# Shaping a minibinder against a DUF6794 protein

Our target was a DUF6794 domain-containing protein from Chlorobiaceae, possibly just one domain of the full protein.

Target sequence: MPKKSHWPKTIKNATERIIAQMSEEDKRTLRGTNKEELAKFNFGMGVYIRNKFGLFDGNEALMKACALSQHGEIYNIFYGDDPDSAAGVIIEAVWKELKSAA

The site spanned helices and loops, with exposed hydrophobic side chains bordered by charged ones. Against it sat a 92-residue minibinder.

Starting binder: MIKLLLKIFKKILKIFKKIDEYFEDVDYDGVQMYQGDPDKPYEGEGPEQEKLKEEAKKVYKKDIYKRIRFKILKIIKYLLPKDELIELLKNQ

All structures and outcomes here came from computation, and none was measured. In the starting model, a long binder loop lay across target I18, F43, V47 and Y48, while the binder's second helix ran past target R50, N51, F56 and D84. Each variant carried mutations in the binder and was compared with the baseline, the best design up to that point.

## Y60W

Y60W was predicted to be tolerated. On the second helix, the tyrosine had rested against target F43 and V47. Tryptophan kept F43 and hydrogen-bonded to its backbone but let go of V47, apparently an even trade. Like any variant that merely matched the baseline, it was set aside.

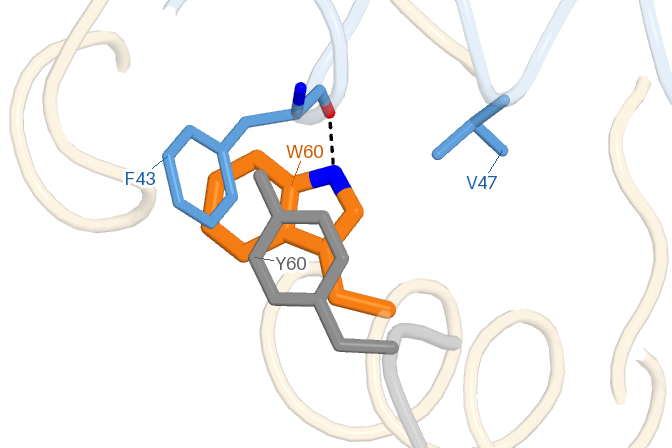
Y60W beside target F43 and V47, with the old side chain in gray, the new one in orange and target residues in blue. Each close-up shows one of several predicted models, with close polar atoms joined by dashes; the text follows the consensus of the predictions, so the two can differ.

## M33I/V59I/K66M

M33I/V59I/K66M was also tolerated in the prediction. Loop residue 33 exchanged target I18 for G44, kept Y48 and gained a backbone hydrogen bond with M45. On the helix, residue 59 still only grazed target V47, while M66 held F56 but lost the hydrogen bond to N51. Gains and losses may have cancelled.

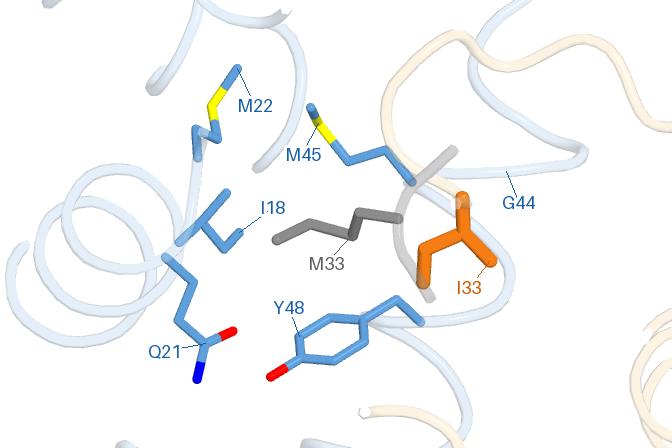
M33I among target I18, G44, M45 and Y48.

## M33L/P38Q/Y60F

Predicted binding held steady with M33L/P38Q/Y60F. L33 retained target Y48 without I18, and F60 retained target V47 without F43. In the loop, Q38 stayed on target F43 and added hydrogen bonds to the backbone of K40 and G44, perhaps offsetting the thinner packing.

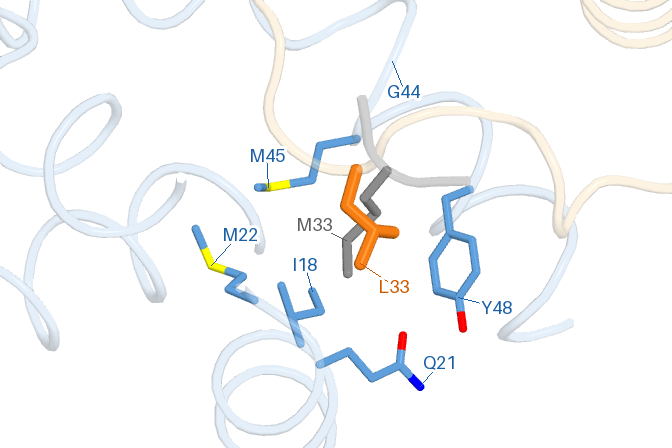
M33L near target I18, M45 and Y48.

## D37E/Y60M/F70L

D37E/Y60M/F70L came out as tolerated. Neither acid at loop position 37 had a lasting partner. On the helix, M60 kept only target F43, L70 kept only target P83, and binder K66 lost its hydrogen bond to target N51. The contacts did not explain why these losses cost so little.

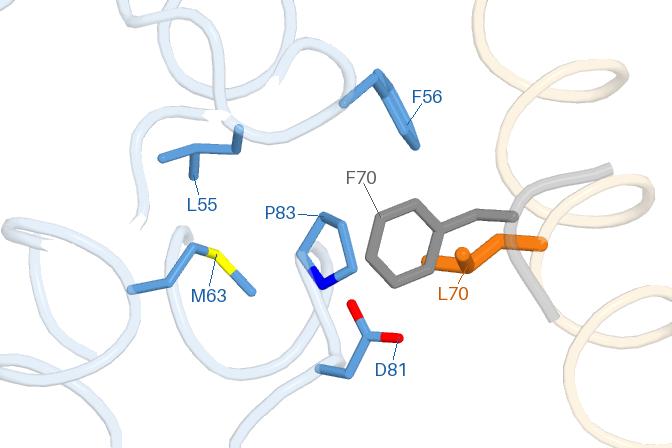
F70L with target F56, D81 and P83.

## Y60L/R67P/F70V

Y60L/R67P/F70V was predicted to be severely damaging and was discarded. The original residues had covered target F43, V47, F56 and P83, with binder R67 forming a salt bridge to target D84. The variant could not be placed reliably on the target. Proline, which lacks a backbone amide hydrogen, plausibly disrupted the helix, although its effect was never isolated.

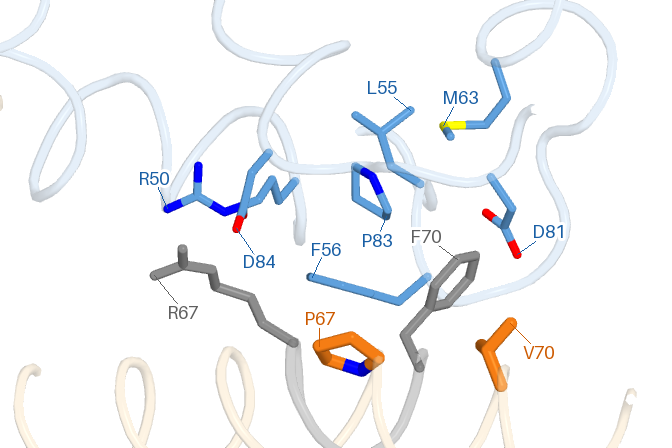
R67P and F70V, shown with target R50, F56, P83 and D84.

## P38F/Y60F

The pair P38F/Y60F was predicted to be tolerated. F38 lost the proline's contact with target F43 and found no steady replacement. F60 preserved packing against target F43 and V47, suggesting that the tyrosine hydroxyl contributed little.

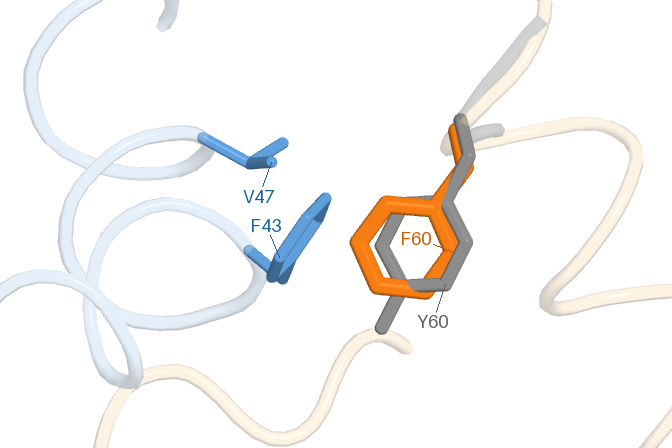
Y60F next to target F43 and V47.

## Y28S/M33W/G36S

The loop mutations Y28S/M33W/G36S left predicted binding about level. The small S28 kept target N51 but no longer reached V47, whereas the bulky W33 added target Q21 to I18 and Y48. S36, like the glycine, hardly met the target. Extra packing in one place may have balanced its loss in another.

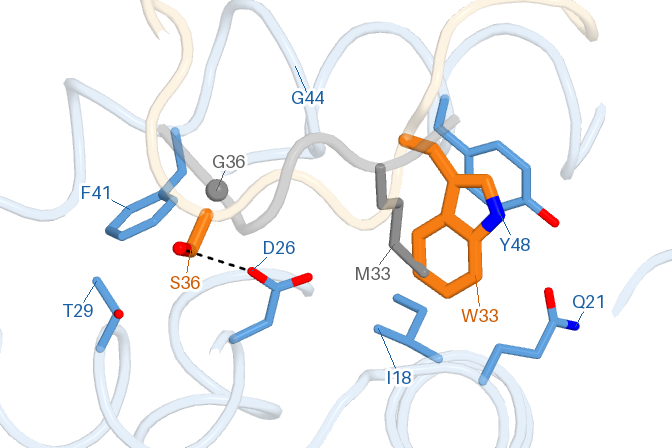
M33W and G36S amid target I18, Q21, F41 and Y48.

## M33T/Q35H

M33T/Q35H was computed to be tolerated. Threonine gave up the methionine's packing on target I18 and Y48 for glancing contacts, and residue 35 still only brushed the surface around target F41. Evidently this baseline did not depend on a large side chain at 33.

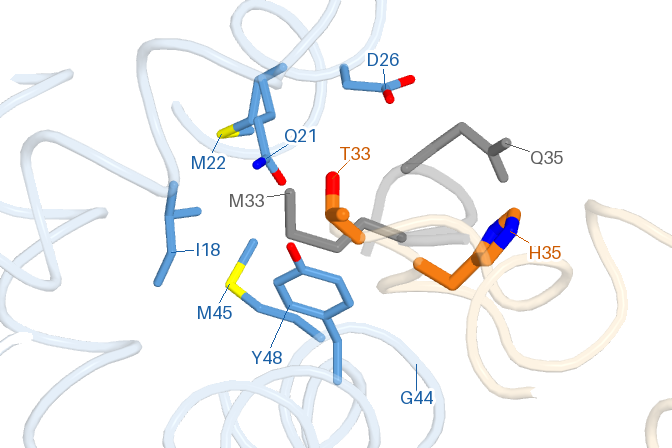
M33T and Q35H with target I18, D26, G44, M45 and Y48.

## K66R

K66R was predicted to be neutral. Arginine preserved the hydrogen bond to target N51 and the packing on F56, and added a salt bridge with D57. Exposed charge pairs compete with water, which might explain the lack of benefit.

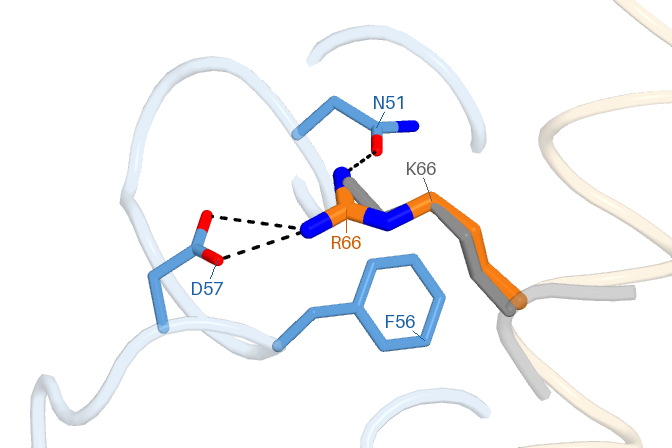
K66R facing target N51, F56 and D57.

## Y60L

On its own, Y60L was tolerated in the model. Leucine stayed against target F43 and lost V47, so position 60 seemed not to require a ring. This also pointed to R67P, F70V or the combination as the source of the earlier damage.

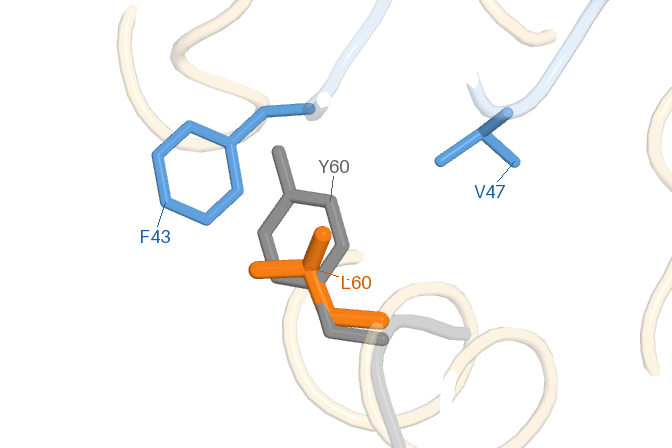
Y60L alongside target F43 and V47.

## D63V

D63V was predicted to be damaging and was dropped. The helix aspartate had packed against target V47 and formed a salt bridge with R50; with valine, no dependable binding arrangement emerged. Short, branched and poorly suited to helices, valine may have removed the charge pair while offering nothing in return.

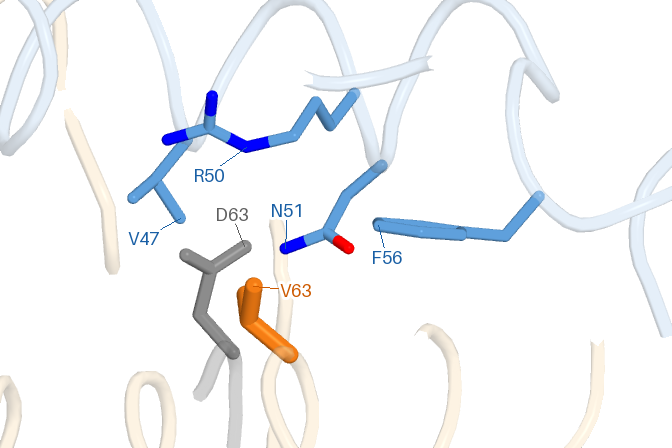
D63V, shown with target V47, R50, N51 and F56.

## P38E

The prediction for P38E was essentially unchanged. Glutamate lost the contact with target F43, but binder M33 gained a backbone hydrogen bond with target M45, and binder Y34 settled against target T29 and F41. The loop appeared able to compensate.

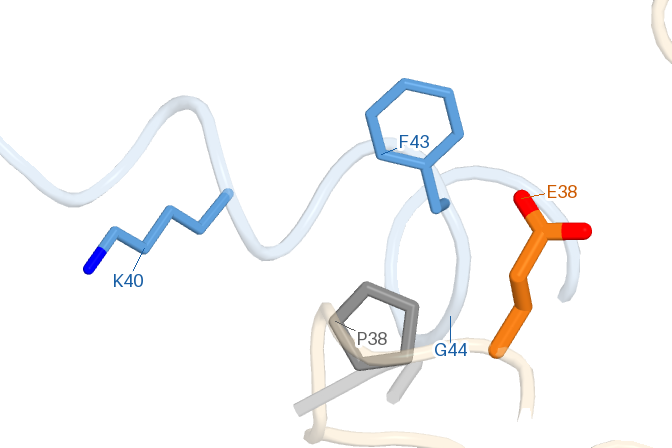
P38E near target K40, F43 and G44.

## G36Y

G36Y was likewise predicted to be tolerated. Glycine had skimmed target K40 and F41, and tyrosine merely skimmed F43, suggesting that the ring found no pocket. Binder M33 gained the backbone bond to target M45, and binder Y34 met target D26, without a net benefit.

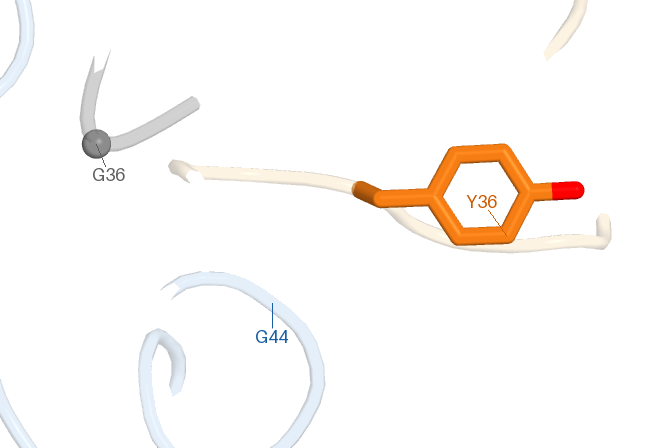
G36Y near target G44, with the old binder overlaid on the new pose.

## D29N

D29N made no appreciable difference to predicted binding. The loop's salt bridge with target K52 became a hydrogen bond, so a neutral polar partner seemed sufficient. The starting design remained the baseline.

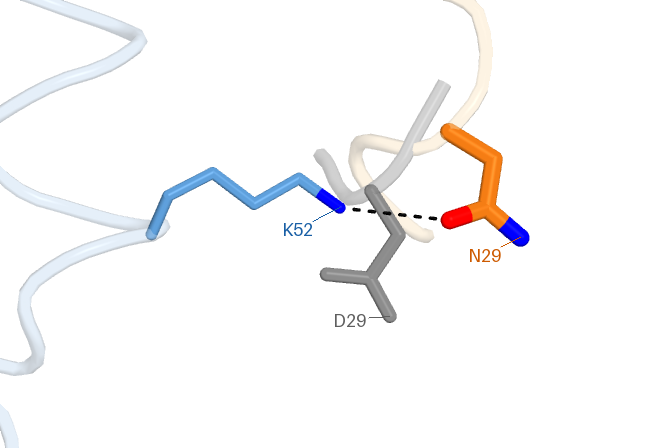
D29N opposite target K52.

## Q32L

Q32L was predicted to be advantageous and became the baseline. The loop glutamine had made no stable contact, whereas leucine nestled against target M45 and Y48 and formed a backbone hydrogen bond with M45. Binder Y28 also gained target Y48, and binder M33 reached target D26 and T29, though binder K74 lost its bond to the backbone of target D81.

Recall that backbone bonds to target M45 had appeared before, from residue 33, without helping. The likelier source of this gain was therefore leucine covering hydrophobic surface, together with the loop's adjustment around it.

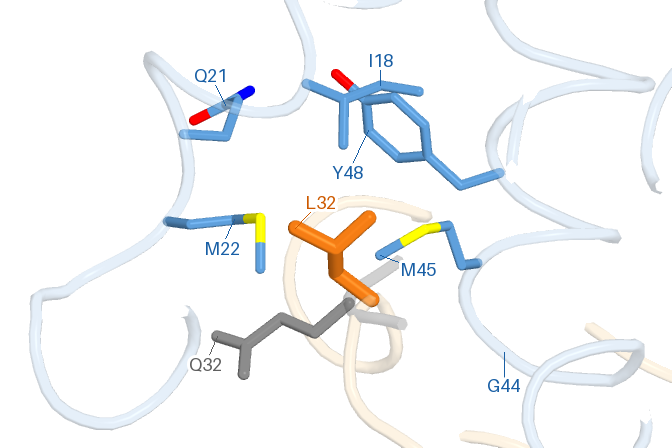
Q32L among target I18, M45 and Y48, with the old binder superimposed on the new pose.

## K66R on the Q32L baseline

Tried again, K66R was predicted to be tolerated and was not kept. By now the lysine already paired with target D57 and lay against F56. Arginine did both and added a hydrogen bond to target N51, while binder D37 and P38 replaced P41 against target F43. Either basic residue apparently served.

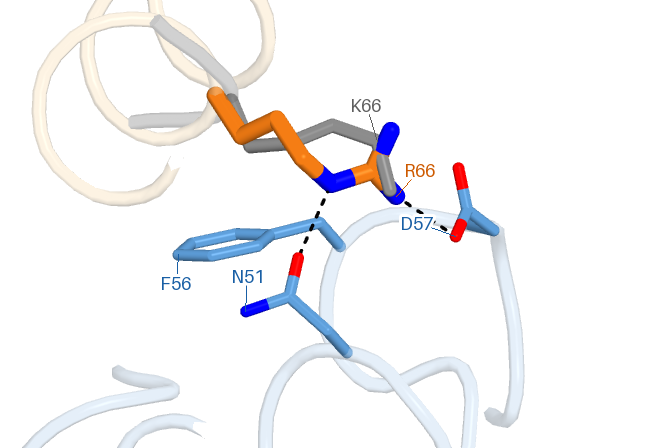
K66R beside target N51, F56 and D57.

## Y28D/D63M

Y28D/D63M was advantageous in the prediction, and both mutations were carried forward. D28 surrendered packing on target V47 and Y48 but stayed hydrogen-bonded to N51. M63 gave up the salt bridge with target R50 and a hydrogen bond to N51, instead lying across V47, R50, N51 and F56. Binder L32 also reached target I18.

Compare this with D63V: both removed the charge, so the salt bridge was not indispensable. Long, flexible methionine may have repaid the loss with packing that valine could not supply. However, Q32L was now present and Y28D came along too, so D63M could not take sole credit.

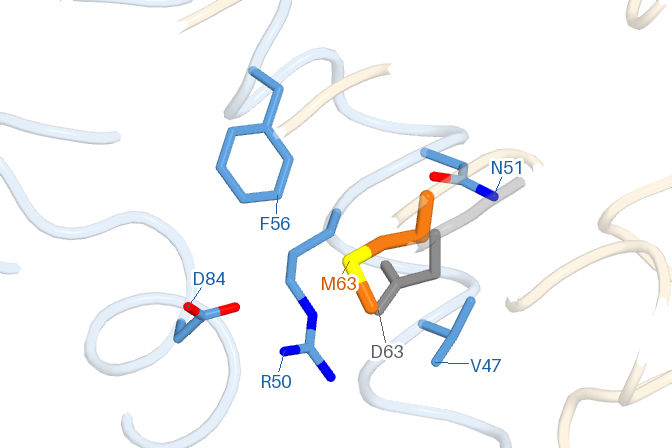
D63M with target V47, R50, N51 and F56.

## Q35I/V59A/K74R

Q35I/V59A/K74R was predicted to be advantageous and joined the baseline. In the loop, I35 kept target F41 and added K40. On the helix, A59 lost target V47 but retained its backbone hydrogen bond to N51. Where K74 had only grazed target Y79, arginine packed against D81 and formed a salt bridge with it. Either the new packing or the charge pair could have helped, but the mutations were not tested separately.

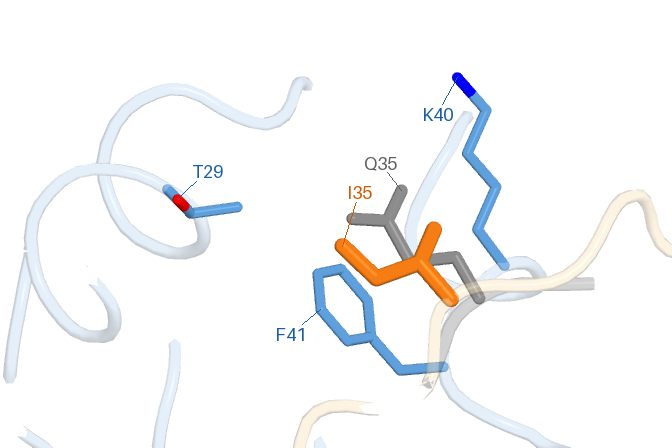
Q35I near target T29, K40 and F41.

## The resulting design: Y28D/Q32L/Q35I/V59A/D63M/K74R

That variant was the best overall, with a confidently modelled interface and far better predicted binding than the start.

Final binder: MIKLLLKIFKKILKIFKKIDEYFEDVDDDGVLMYIGDPDKPYEGEGPEQEKLKEEAKKAYKKMIYKRIRFKILRIIKYLLPKDELIELLKNQ

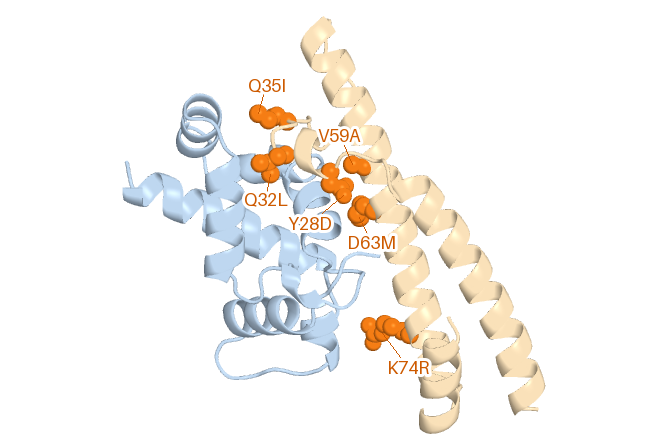
The whole final complex, with the target in pale blue, the binder in pale orange and side chains changed from the start as orange spheres.

## What this target wanted

In the binder's loop, the predictions favored hydrophobic coverage. The clearest case was leucine at 32, against target I18, M45 and Y48. Isoleucine at 35, on target K40 and F41, belonged to an advantageous combination. Polar residues at 28 and 29 suited target N51 and K52, while positions 33, 36 and 38 accepted varied side chains in the starting design.

Along the second helix, the favored design placed methionine at 63 across target V47, R50 and F56, a sizeable hydrophobic residue at 60 on target F43, and another at 70 by target F56 and P83. Around these, basic residues at 66 and 69 paired with target D57, at 67 with target D84, and at 74 with target D81.

The predictions argued against valine at 63, and against proline at 67 combined with smaller residues at 60 and 70. Extra hydrogen bonds or charge pairs alone generally brought no gain. Overall, they favored an intact helix and nonpolar side chains long enough to reach the target's hydrophobic patches, with complementary charges around them.